User: The target is the bacterial large ribosomal subunit protein bL21: MYAVVETGGKQYRVQEGDSLVVERLDAPADGEVALERVLLVADGETCKVGTPVVDGARVVARVEKHLRGPKVTVFTYKAKKNQHRKLGHRQELTRLRIEKIEG

The starting nanobody is: EVQLVESGGGVVQPGGSLRLSCAASGFTFRDYGMYWYRQAAGIERELIASIGTYGGTNYVDSVKGRFTISRDNSENTMYLQMNSLRAEDTGLYYCAAEELYSVLTGRGTSYWGQGTLVTVSS

Where do they meet?

Advisor: The site spans target residues Leu25 to Arg37 and neighbouring strands bearing Val60, Arg62 and Glu102. The binder's CDR3 pairs backbone to backbone with target Glu32 and Ala34, CDR2 reaches across the adjacent strands, and binder Tyr35 and framework Leu47 rest against target Asp30. Numbering is sequential along each chain. All structures and outcomes here are inferred from computer predictions, not measured.

User: What do Thr57→Val and Ser102→Tyr do to the binder?

Advisor: Thr57 in CDR2 has no consistent contact, while Ser102 in CDR3 hydrogen-bonds to target Glu36. Predicted affinity falls sharply, and the candidate cannot be placed reliably. Tyrosine may be too bulky for serine's spot, though the two substitutions cannot be separated.

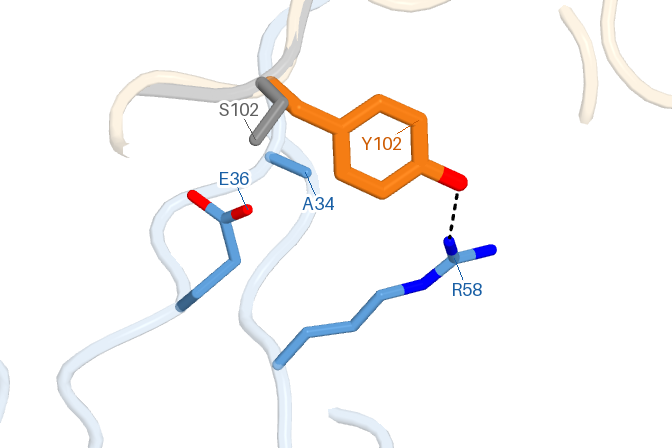
Ser102→Tyr near target Ala34, Glu36 and Arg58, with the old side chain gray, the new one orange and target residues blue. In every panel, a dashed line is a polar contact in that particular model; the text counts only contacts that most of the models share.

User: And Gly52→Leu with Thr53→Glu, in CDR2?

Advisor: Gly52 grazes target Glu32 and Arg62, and Thr53 holds that Glu32 through packing and hydrogen bonds. The predicted effect is strongly negative, with no dependable pose. One glutamate may repel the other, and leucine may crowd the loop.

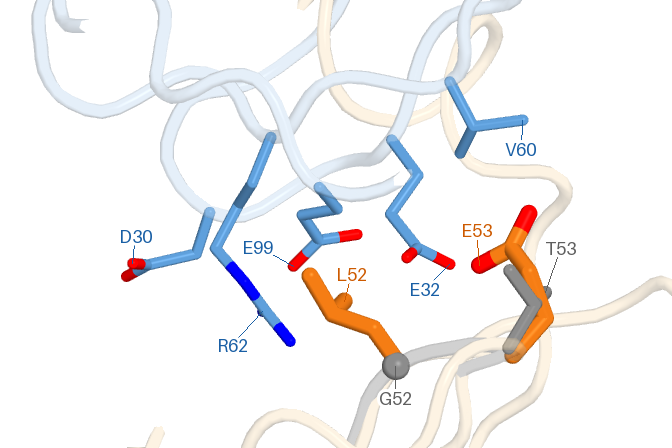
Gly52→Leu and Thr53→Glu, overlaid on the earlier pose, near target Glu32 and Arg62.

User: What about Ile51→Glu and Asn58→Trp?

Advisor: Both CDR2 residues brush target Arg62, and Asn58 also skims target Asp30. Predicted affinity falls steeply, leaving the arrangement uncertain. Charging a normally inward-facing position could unsettle the loop, or tryptophan may not fit.

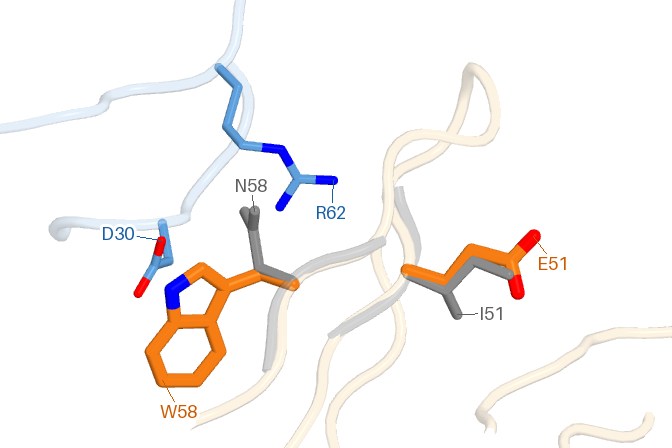
Ile51→Glu and Asn58→Trp, overlaid on the earlier pose, near target Asp30 and Arg62.

User: How does Gly56→Asn fare?

Advisor: This CDR2 glycine's backbone hydrogen-bonds to target Arg62. Predicted affinity is essentially unchanged, so the starting design stays. Asn56 finds no lasting partner, binder Ser50 loses its bond to the same arginine, and packing on target Asp30 lapses. Binder Leu104 gains contact with target Arg37, perhaps compensating.

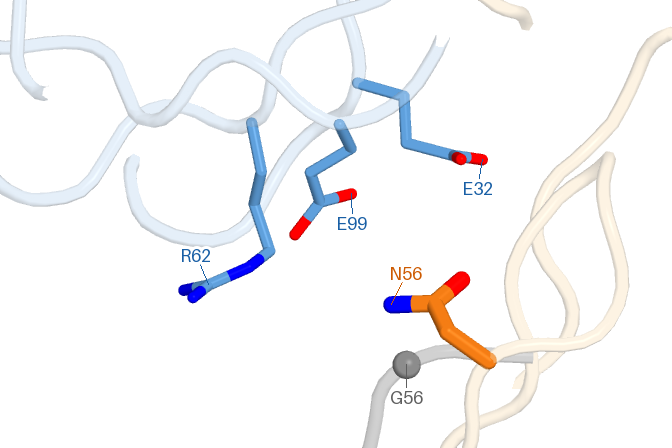
Gly56→Asn near target Glu32, Arg62 and Glu99.

User: What happens with Leu100→Val in CDR3?

Advisor: Leu100 lies against target Glu32, Val33, Ala34 and Val60. Predicted affinity rises greatly, making this the best design so far. Valine keeps all those partners except Val60, so added contact is not the explanation. Its compact, β-branched shape probably suits a segment that pairs with the target like a strand.

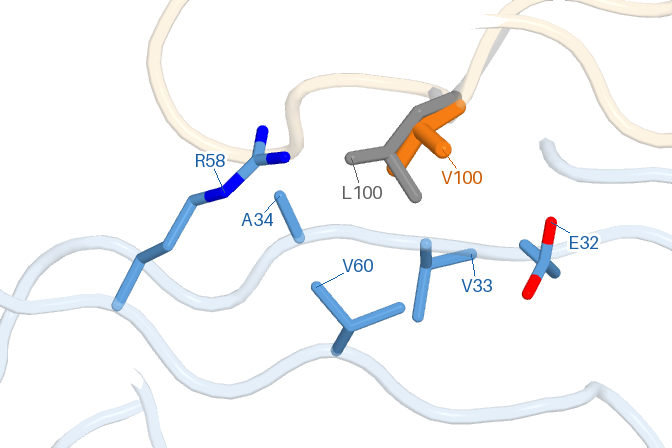
Leu100→Val near target Glu32, Val33, Ala34 and Val60.

User: From there, what about Gly33→Asn and Asn58→Tyr?

Advisor: Gly33 in CDR1 just reaches target Glu32, and Asn58 now hydrogen-bonds to target Asp30. The predicted effect is heavily negative, and no trustworthy pose emerges. Either larger side chain might obstruct the approach.

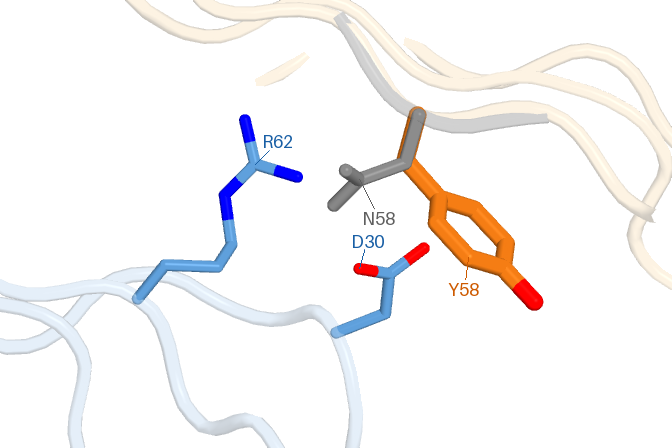
Asn58→Tyr, overlaid on the earlier pose, near target Asp30 and Arg62.

User: And Tyr54→Val with Leu104→Arg?

Advisor: Tyr54 in CDR2 covers target Val60, Lys100 and Glu102, hydrogen-bonding to the glutamate. Leu104 in CDR3 meets target Glu36 through packing and a backbone hydrogen bond. Predicted affinity falls. Val54 no longer reaches Glu102, and Arg104 keeps only the backbone bond; either loss could be responsible.

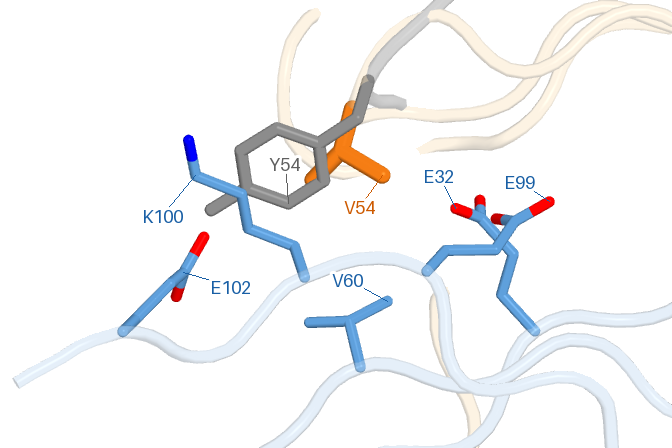
Tyr54→Val near target Val60, Lys100 and Glu102.

User: What do Asn58→Arg and Glu98→Asn do?

Advisor: Asn58 bonds to target Asp30, while Glu98 in CDR3 skims target Pro28 and Gly31. Predicted affinity rises, and both substitutions carry forward. Binder Arg58 forms a salt bridge with Asp30, bonds to the backbone of target Val63 and lies along target Arg62 despite their like charges. Asn98 only grazes Pro28. Adding a positive charge and removing a negative one may both suit this acidic site.

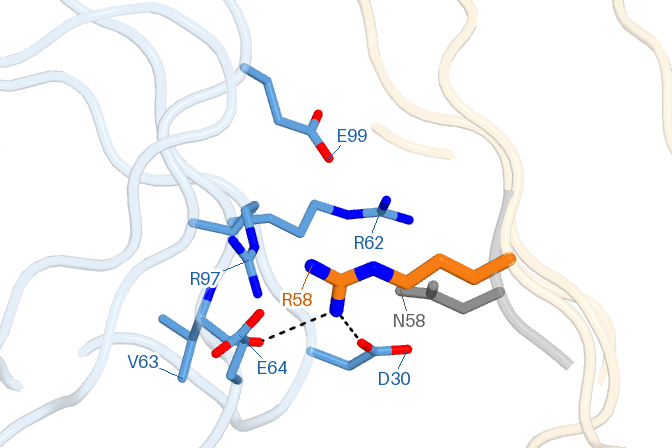
Asn58→Arg near target Asp30, Arg62 and Val63.

User: How about Glu99→Arg in CDR3?

Advisor: Binder Glu99 has only marginal contact with target Glu32. Predicted affinity falls sharply, with no reliable placement. The contacts do not explain this; the glutamate may support the loop's shape.

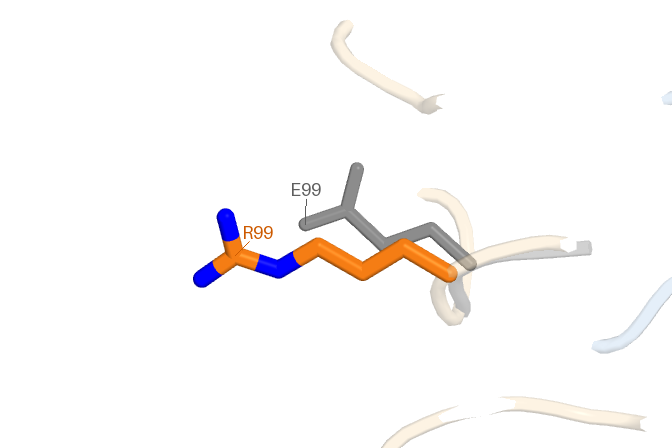
Glu99→Arg in the binder, with no target residue close enough to draw.

User: What about Gly52→Asn and Asn98→Phe?

Advisor: Gly52 lightly touches target Glu32 and Arg62, as Asn98 does target Pro28. The predicted effect is positive, and this candidate becomes the best design so far. Asn52 rests on Glu32 and hydrogen-bonds to target Glu99, while Phe98 settles against Pro28, a common aromatic–proline pairing. Binder Val103 adds a backbone bond to target Glu36. Together these seem to outweigh the loss of binder Arg58's links to target Asp30 and Val63, and of binder Ser50's bond to Arg62.

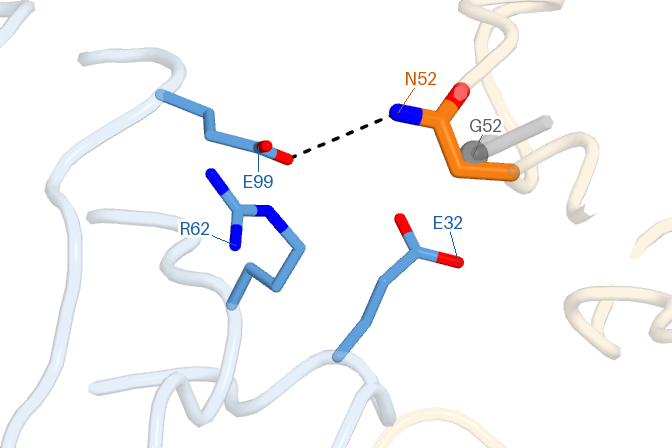
Gly52→Asn near target Glu32, Arg62 and Glu99.

User: And Tyr54→Phe with Val100→Pro?

Advisor: Tyr54 now hydrogen-bonds to target Arg58 and Glu102, and Val100 sits on target Glu32, Val33 and Ala34. Predicted affinity falls. Phe54 still packs but lacks the hydroxyl for those bonds, Pro100 touches only Glu32, and binder Tyr35 leaves target Asp30. Both the missing hydroxyl and proline's poor fit in strands are plausible causes.

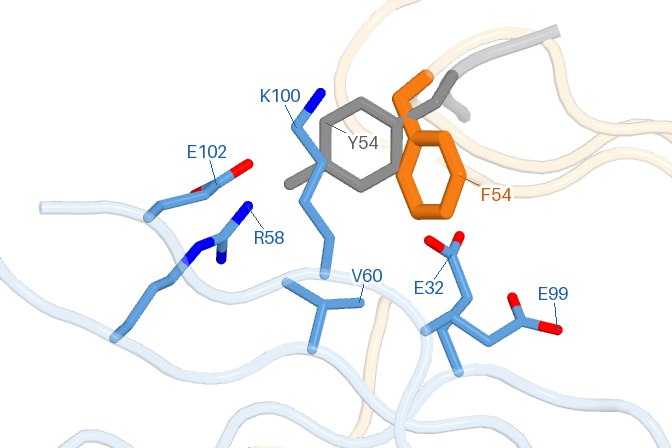
Tyr54→Phe near target Arg58, Val60, Lys100 and Glu102.

User: What follows from binder Arg58→Ala and Val100→Ile?

Advisor: Arg58 leans on target Arg62, and Val100 covers target Glu32 to Ala34. The predicted effect is negative. Ala58 has no steady partner, while Ile100 keeps valine's contacts and reaches target Val60, as leucine does. Position 100 may prefer the smaller side chain, but losing arginine could matter as much.

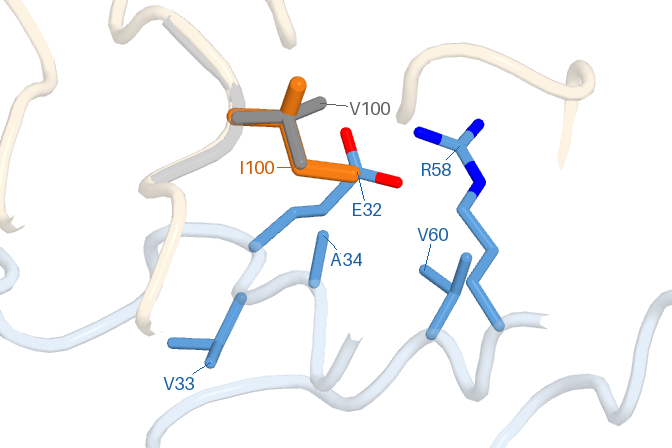
Val100→Ile near target Glu32, Val33, Ala34 and Val60.

User: What does Phe98→Gln do?

Advisor: Phe98 rests against target Pro28. Predicted affinity falls. Glutamine still touches the proline, which suggests that a flat, nonpolar ring is a better partner there than a flexible amide.

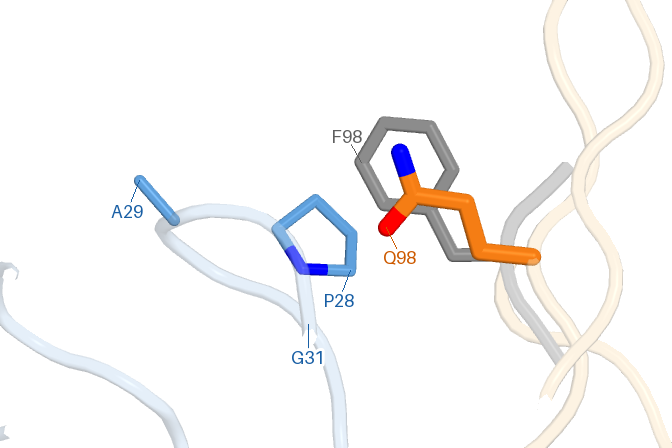
Phe98→Gln near target Pro28, Ala29 and Gly31.

User: How do Tyr35→Arg and Val103→Ile fare?

Advisor: Tyr35 in CDR1 lies on target Asp30 and bonds to its backbone. Val103 in CDR3 touches target Leu25 and Leu35, with backbone bonds to target Ala34 and Glu36. Predicted affinity falls a long way. Arg35 keeps its hydrogen bond, but it and binder Leu47 no longer pack against Asp30, although binder Arg58 regains its salt bridge. Ile103 adds target Val33 and loses the Glu36 bond. Poorer cover of Asp30 or crowding by isoleucine may be the cause.

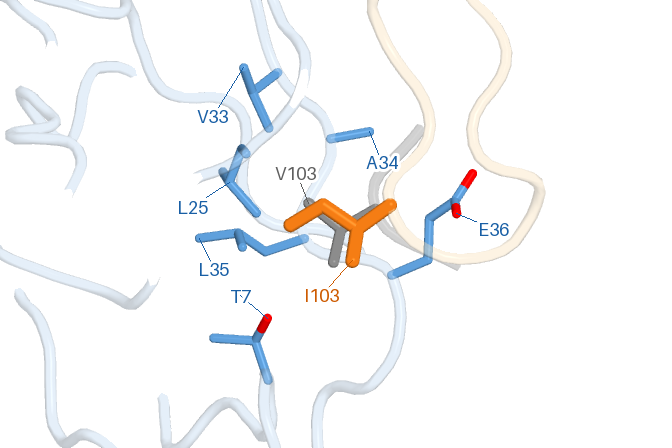
Val103→Ile near target Leu25, Val33, Leu35 and Glu36.

User: And Asn52→Arg with Tyr101→Arg?

Advisor: Asn52 contacts target Glu32 and Glu99, while Tyr101 in CDR3 spreads over target Leu25, Asp26, Ala27 and Val33. The predicted effect is strongly negative. Arg52 forms salt bridges with target Asp30 and Glu99 but approaches the positive target Arg62. Arg101 keeps the strand pairing and bonds to Asp26's backbone, yet loses Leu25 and Val33. CDR3's backbone bonds to target Glu36 also vanish. New salt bridges apparently cannot make up for such losses.

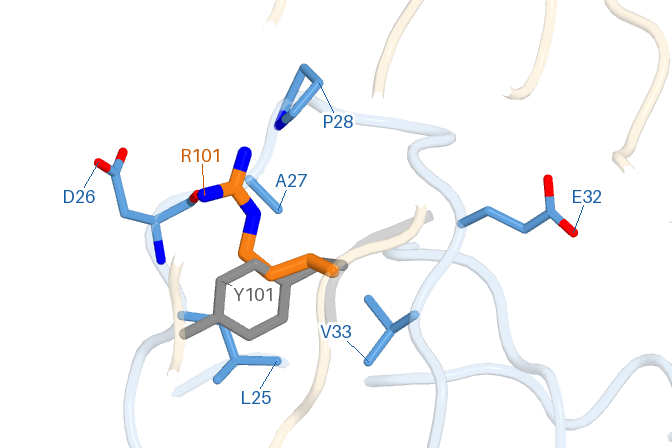
Tyr101→Arg near target Leu25, Asp26, Ala27 and Val33.

User: What about Thr53→Tyr and binder Arg58→Asp?

Advisor: Thr53 grips target Glu32, and Arg58 lies beside target Arg62. Predicted affinity falls. Tyr53 bonds instead to target Arg58 and Glu102, Asp58 forms a salt bridge with Arg62, and binder Asn52 gains a bond to Glu32. Threonine's close fit may be worth more than these gains, though its share is not isolated.

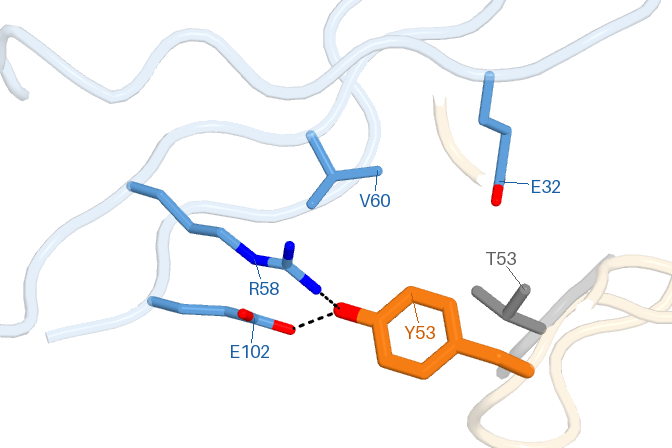
Thr53→Tyr near target Glu32, Arg58 and Glu102.

User: And binder Arg58→Asn with Leu104→Arg?

Advisor: Arg58 contacts target Arg62, and Leu104 lies against target Glu36 and Arg37. The predicted effect is negative. Asn58 hardly reaches Arg62, and Arg104 keeps Glu36 but loses Arg37, possibly through repulsion. Reduced packing at either position could account for the decline.

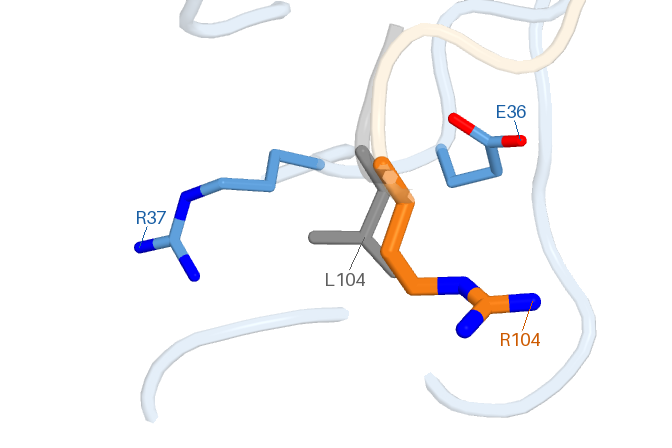
Leu104→Arg near target Glu36 and Arg37.

User: Which design is best overall?

Advisor: The one combining Gly52→Asn, Asn58→Arg, Glu98→Phe and Leu100→Val, with predicted affinity far above the start: EVQLVESGGGVVQPGGSLRLSCAASGFTFRDYGMYWYRQAAGIERELIASINTYGGTRYVDSVKGRFTISRDNSENTMYLQMNSLRAEDTGLYYCAAFEVYSVLTGRGTSYWGQGTLVTVSS

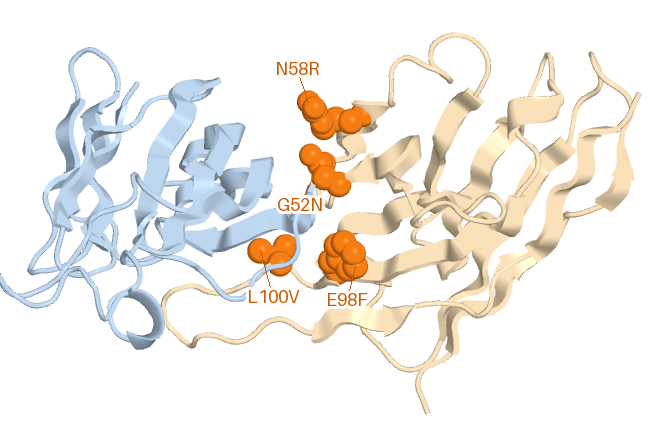
The final complex, with the target pale blue, the binder pale orange and side chains that differ from the start as orange spheres.

User: What does this target want from a binder?

Advisor: The predictions favor a CDR3 whose backbone pairs with target Glu32 and Ala34. The clearest preferences, from single substitutions, are compact valine over leucine at binder position 100 and phenylalanine over glutamine at 98, against target Pro28.

Paired substitutions give less certain guidance. In CDR3, they favor Tyr101 and Val103 on the nonpolar patch around target Leu25, with small, polar Ser102 and nonpolar Leu104 beside target Glu36. In CDR2, they favor modest polar side chains, Asn52 and Thr53, at target Glu32, Tyr54's hydroxyl toward target Glu102, and a long Arg58 along target Arg62. Binder Tyr35 and Leu47 cover target Asp30.

The predictions argue against trading packing residues for arginine merely because the site is acidic, and against arginine at binder position 99. More tentatively, they disfavor proline at 100 and bulky aromatics at 53, 58 or 102.